The starting design was a 120-residue nanobody, modelled against a helical surface of a bacterial DUF4296 domain-containing protein.

Target sequence: MANKRKLKKAIKAACGNMAGECIMTRNYVPGVDTRKMDEIIFSIADLQFSSIENVSFSFDKSEKSFSSRHEYKKAREAYFHKGYKKLIDDFKKGVDQIVGLMNEALPAEQKERNKAAAK

Starting nanobody: QVQLVESGGGMVQPGGSLRLSCAASGFTVSSNYMSWVRRAPGKGPEWVSTIWQNSGDISYADSVKGRFTISRDNAKNTLYLQMNSLKPEDTALYYCATVEYEDGNLDLHWGQGTQVTVSS

Structure prediction before any mutation:
Amino acid sequence: MANKRKLKKAIKAACGNMAGECIMTRNYVPGVDTRKMDEIIFSIADLQFSSIENVSFSFDKSEKSFSSRHEYKKAREAYFHKGYKKLIDDFKKGVDQIVGLMNEALPAEQKERNKAAAK
Amino acid sequence: QVQLVESGGGMVQPGGSLRLSCAASGFTVSSNYMSWVRRAPGKGPEWVSTIWQNSGDISYADSVKGRFTISRDNAKNTLYLQMNSLKPEDTALYYCATVEYEDGNLDLHWGQGTQVTVSS
């Protein structure tokens, strides 16, 4: 099953990278919308917090509800695998949204350069 | 160890005012990004305002601009939010938050919040 500790570390690394980029952009890119950057920094923080909170989900069925310990372990593993896949998919969606907001907050010249690079 | 304790919430009528305080310990408010954030019933968190370290740059969400004022008192290590012309939609649990960014790590610290209720 997925390592909770490893997943939390990956979430923190991704959010740290985005936050670092926002802070650098806010402080060093002339013409950036600093109000929008402050809102985006909060959005990154919220994504990190909620995603890490969701890593702590638990399996809500007892072993007694299964015909054997083997069937219990099998169901539990499937449950966590599905839960972690959903969490990772939701996190990636959140990252995509934040990256879009970061690009929208840039000055027009930088936006055009970033659009060209993304293709 | 970083601690943030919000206070000053309460019940007020529409049009009223409140001043929220956030007592900080374990760091200096002038050295960090400090924000006010609120969570209305049944809604996710909403960014309200930020005051940047040293520069003192201030930003507000459109929904509160002109009505709310963020400030800090460095001698008391305290962040404030003056809220004027309060509306029912301002009802929420208000948190102060600080963002630490160091060596690629983003660390957030939130207080427990103080409740603001705006109703007739």

All structures and binding effects described here come from a structure prediction model, not from experiments at the bench. Residues are numbered sequentially along each chain, without an antibody numbering scheme.

The nanobody used its framework as well as its loops. Framework residues V37, P45, W47 and W110 gathered around the target's F42, and W47 also lay against target R35, D38 and E39. In CDR2, T50, W52 and S59 all met target D38. Nearby, the binder's D57 and D62 formed salt bridges with target R26 and R35, respectively. CDR3 covered a less polar patch, with Y101 over target G16, A19, G20 and I23, L106 against target A19, I44 and A45, and L108 against target A45.

The first step, T50->N in CDR2, was predicted to be damaging. Threonine had rested against target D38, while the asparagine variant could not be placed on the target with confidence. Asparagine is a little larger and more polar, and may fit this spot less neatly.

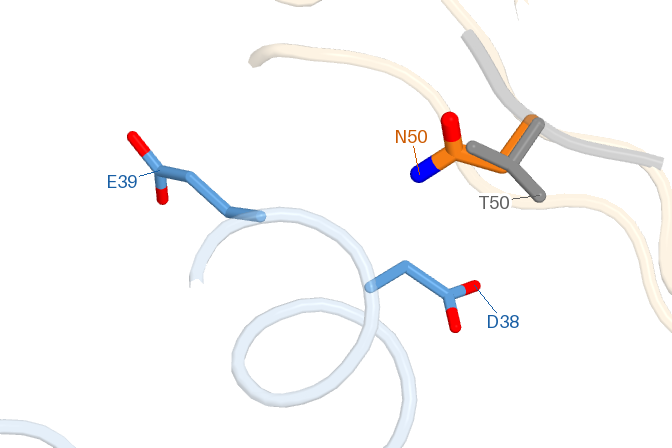
T50->N beside target D38 and E39, with the variant laid onto the earlier pose; close-ups show the old side chain gray, the new one orange and target residues blue. The close-ups each come from a single predicted structure, whose polar contacts are dashed; the text follows the consensus of the predictions, so the two can differ.

With the CDR2 swap W52->E, computed binding went down sharply. The tryptophan had spread across target R26, D38 and I41, and without it no reliable pose emerged. Glutamate gives up that broad ring and would probably bring a negative charge close to target D38.

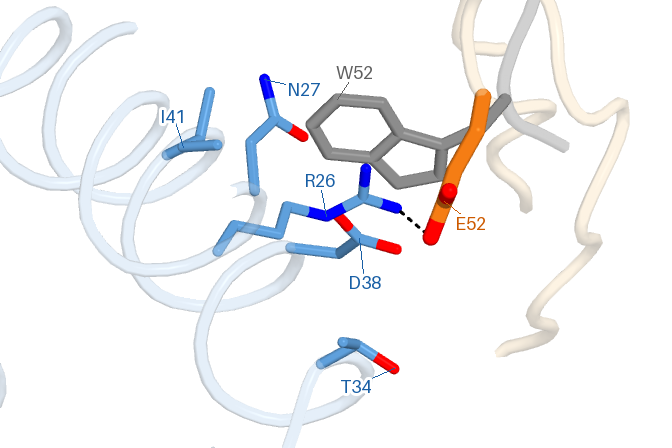
W52->E with target R26, N27, T34, D38 and I41.

Next came T50->H, and predicted affinity was far lower than for the running best, still the starting design. Threonine's contact with target D38 gave way to an uncertain placement of the whole binder. A histidine ring may simply need more room than this position offers.

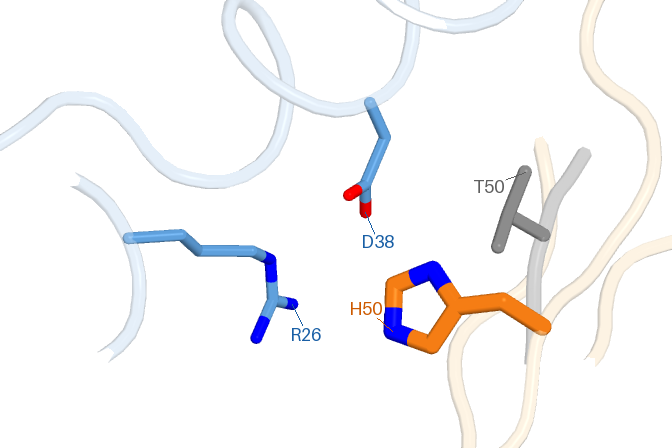
T50->H with target R26 and D38.

W52->Y was expected to hurt badly. Although the side chain stayed aromatic, no dependable arrangement replaced tryptophan's packing against target R26, D38 and I41. This suggests that the size and shape of the double ring matter, beyond aromatic character alone.

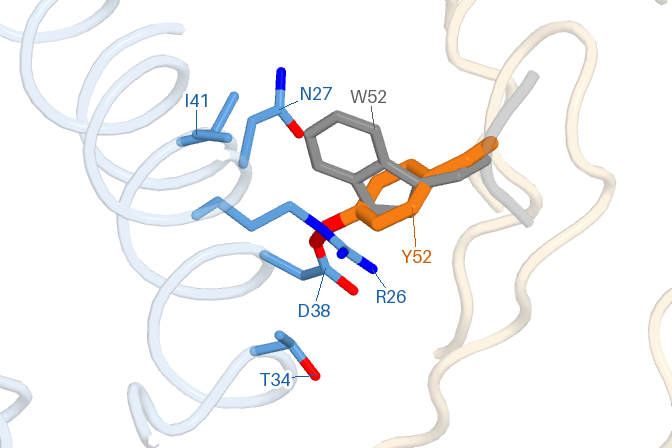
W52->Y among target R26, N27, T34, D38 and I41.

The swap T50->E was predicted to be severely damaging, and it left the binding geometry unresolved. Where threonine had touched target D38, glutamate would set one acid beside another. Repulsion cannot account for asparagine and histidine, though, so a poor fit for larger side chains is the likelier common cause.

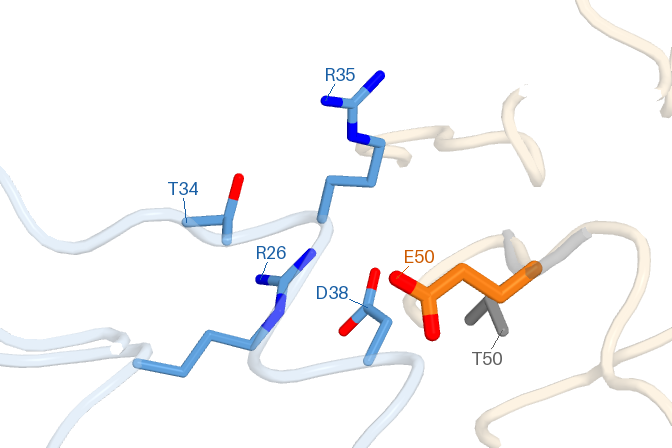
T50->E laid onto the earlier pose, with target R26, T34, R35 and D38.

In CDR3, L106->Y was predicted to be tolerated, with no clear change, so the running best kept its leucine. That leucine had nestled against target A19, I44 and A45, its backbone hydrogen-bonded to target Q48. Tyrosine instead lay over target G16 and G20 in a shifted pose, and the binder's Y101 lost its packing against target A19, G20 and I23. New contacts may have made up the difference: binder W52 reached target N27, binder V99 met target A19, and the backbone of binder Y60 hydrogen-bonded to target R35.

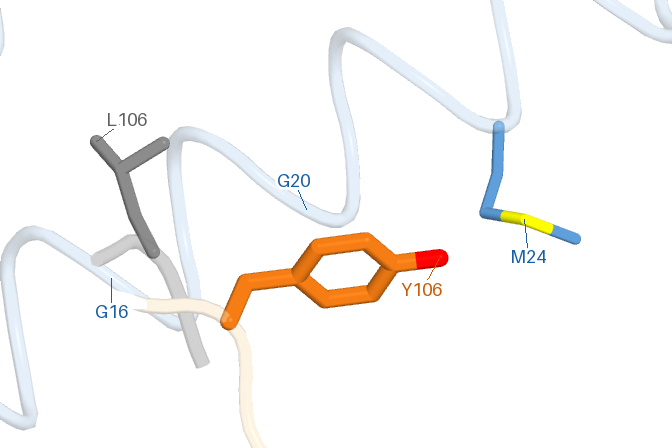
L106->Y with target G16, G20 and M24, the old binder laid onto the new pose.

Computed binding fell steeply with S59->I in CDR2. Serine had leaned on target R35 and hydrogen-bonded to target D38, whereas the variant had no trustworthy pose. Isoleucine has no hydroxyl to offer, and its greasy bulk probably suits these charged neighbours poorly.

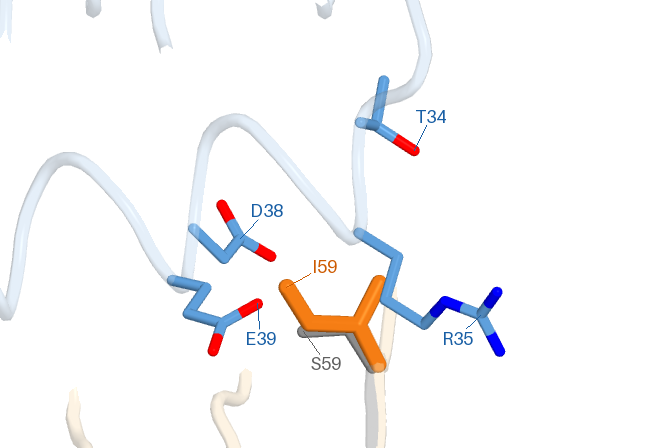
S59->I laid onto the earlier pose, near target T34, R35, D38 and E39.

For L106->F, predicted affinity was lower. Leucine's seat against target A19, I44 and A45 had no well-defined counterpart in the variant. Together with the tyrosine result, this hints that an aromatic ring does not settle easily into the original site, and that only tyrosine found a workable alternative.

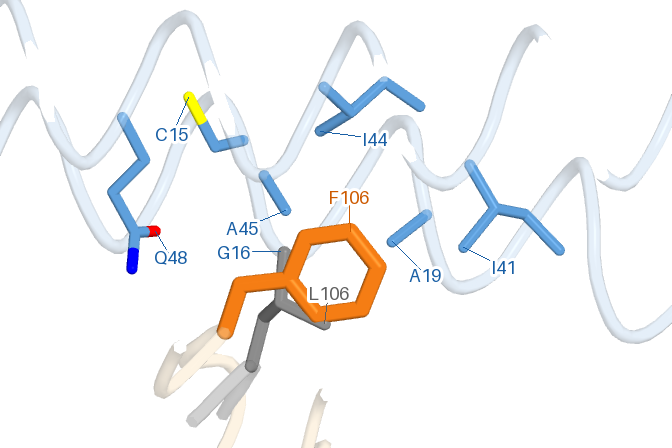
L106->F with target C15, G16, A19, I41, I44, A45 and Q48.

The CDR3 swap V99->I was predicted to be advantageous, and this variant became the running best. Valine had made no lasting contact with the target. Isoleucine, longer by one carbon, reached target I41 and A45, while the binder's L106 picked up target C15. The added carbon plausibly filled a small hydrophobic gap.

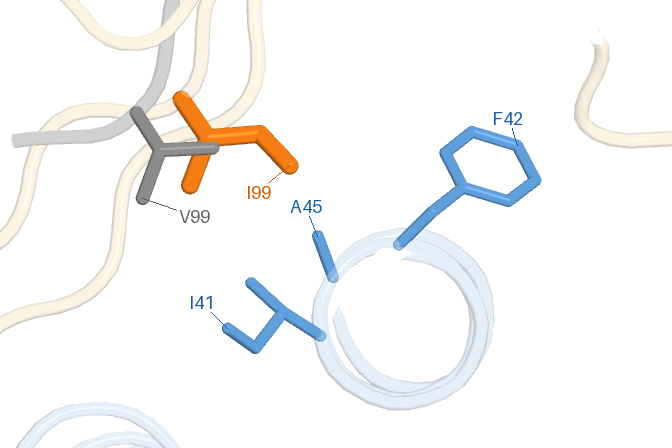
V99->I with target I41, F42 and A45.

With I99 carried forward, S59->W sent computed binding far down. Serine's contacts with target R35 and D38 were replaced by no convincing pose. Isoleucine and tryptophan differ greatly in shape but fared alike, which points to a need for something small that can hydrogen-bond to target D38.

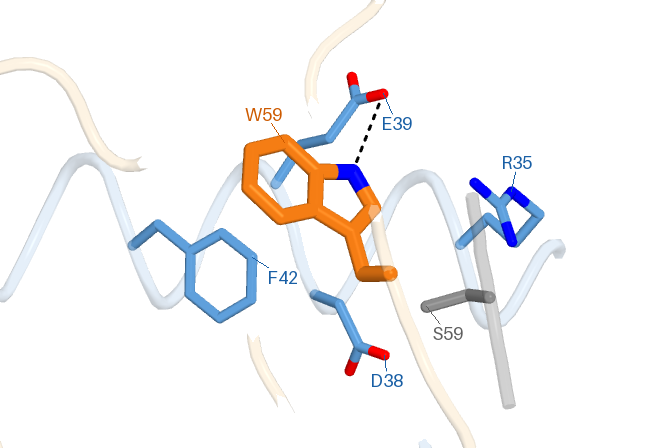
S59->W with target R35, D38, E39 and F42.

In CDR1, Y33->I was expected to help, and it joined I99 in the running best. In the preceding design, tyrosine had hydrogen-bonded to the backbone of target D38 and touched target I41. Isoleucine made no consistent target contact, so its own contacts do not explain the gain. The effect may have been indirect, since in the resulting design the binder's W52 also touched target I23 and hydrogen-bonded to target D38.

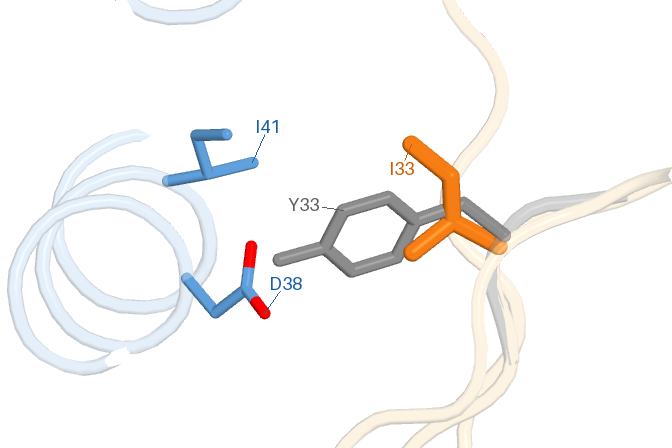
Y33->I with target D38 and I41.

The neighbouring swap N32->R left predicted affinity essentially unchanged and was not kept. Neither asparagine nor arginine engaged the target in any sustained way, which probably left the added length and charge little to act on.

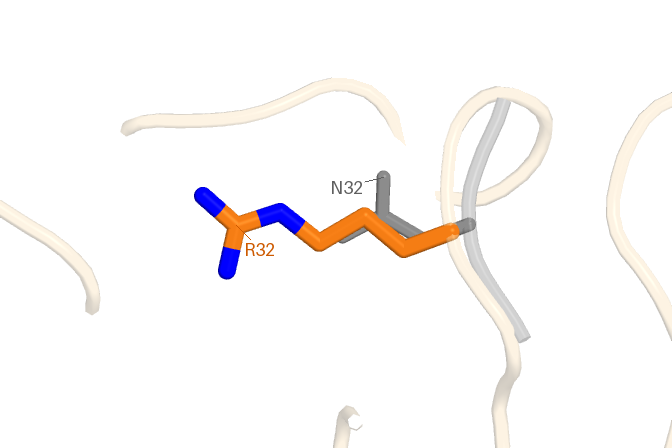
N32->R, with no target residue close enough to be drawn.

W52->D was predicted to be highly damaging. Tryptophan by now lay against target I23, R26, D38 and I41 and donated a hydrogen bond to that D38, while the aspartate variant could not be positioned reliably. A short acid can neither span this surface nor donate that bond, and it may repel target D38.

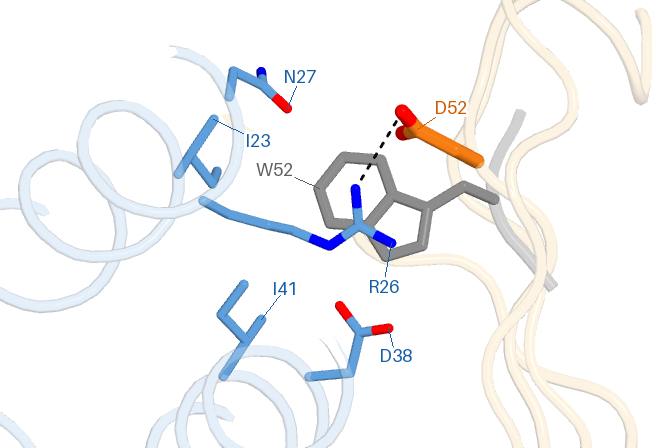
W52->D with target I23, R26, N27, D38 and I41.

The following step, W52->R, gave much lower predicted affinity. Arginine formed a salt bridge with target D38 and still touched target R26, but that put two positive charges close together. Tryptophan's packing against target I23 and I41 was also gone. The salt bridge apparently could not repay those costs.

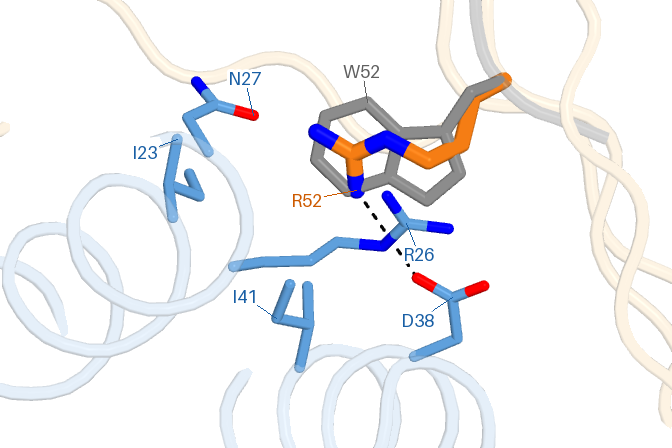
W52->R among target I23, R26, N27, D38 and I41.

Computed binding held about level with L106->V, and leucine stayed in the running best. Valine kept the contacts with target C15 and A19 and the backbone hydrogen bond to target Q48, but no longer packed against target I44, A45 or Q48. The binder's Y101 also lost its hydrogen bond and packing at target G16. Leucine's extra reach therefore seems dispensable.

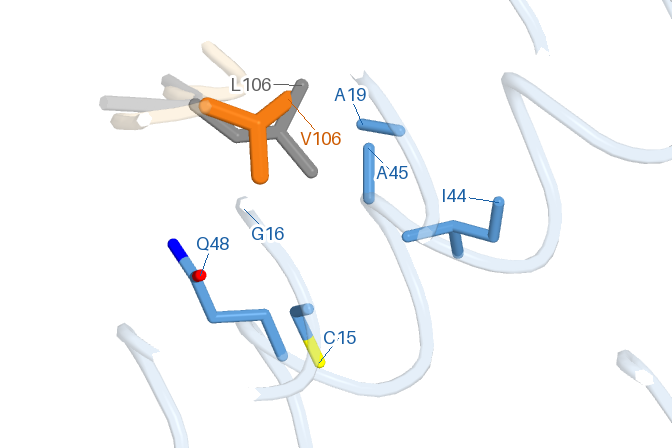
L106->V with target C15, G16, A19, I44, A45 and Q48.

Y101->R in CDR3 was expected to hurt a great deal. Arginine preserved the hydrogen bond to the backbone of target G16, but lost tyrosine's packing across target G16, A19, G20 and I23. Glycine and alanine leave a shallow, open face on a helix, and a flat ring covering it probably matters more than the hydrogen bond.

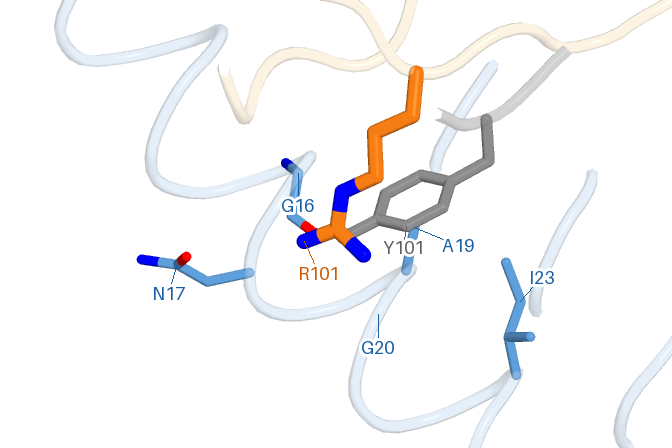
Y101->R with target G16, N17, A19, G20 and I23.

The best design overall carried two swaps, Y33->I and V99->I. Its predicted binding was far better than that of the start, although confidence in the modelled interface was only moderate.

Final nanobody: QVQLVESGGGMVQPGGSLRLSCAASGFTVSSNIMSWVRRAPGKGPEWVSTIWQNSGDISYADSVKGRFTISRDNAKNTLYLQMNSLKPEDTALYYCATIEYEDGNLDLHWGQGTQVTVSS

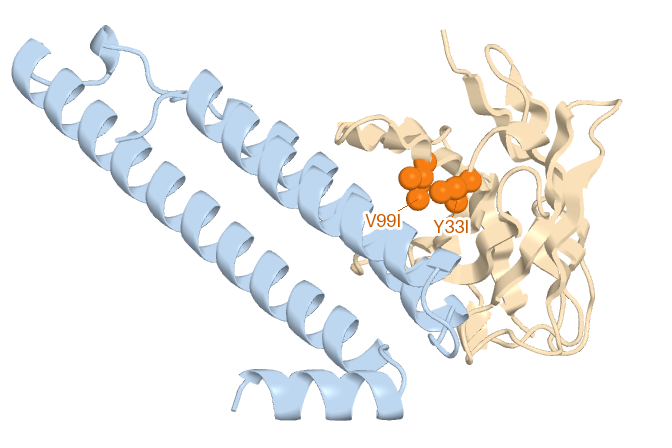
The whole final complex, with the target pale blue, the binder pale orange and the side chains from Y33->I and V99->I as orange spheres.

For this target, the predictions favor a closely fitted CDR2 around target D38: a compact threonine at binder position 50, tryptophan at 52 and a small hydrogen-bonding serine at 59. In CDR3 they favor isoleucine at 99, which in the final design lay against target I41 and F42, and a flat tyrosine at 101 over the helix face around target G16 and G20. Binder position 106 was more forgiving, accepting leucine, valine or, with a shifted pose, tyrosine. In CDR1, isoleucine was preferred to tyrosine at 33 for reasons that remain unclear. The framework cluster around target F42 and the salt bridges to target R26 and R35 were present in both the starting and final designs, but those binder residues were never varied.

The predictions argue against larger side chains at binder positions 50 and 59, a charge of either sign or a smaller ring at 52, arginine at 101 and phenylalanine at 106. Although the site has several charged residues, the favored binder keeps its broad rings against the target, uses small polar side chains beside target D38, and adds a little hydrophobic bulk next to target I41.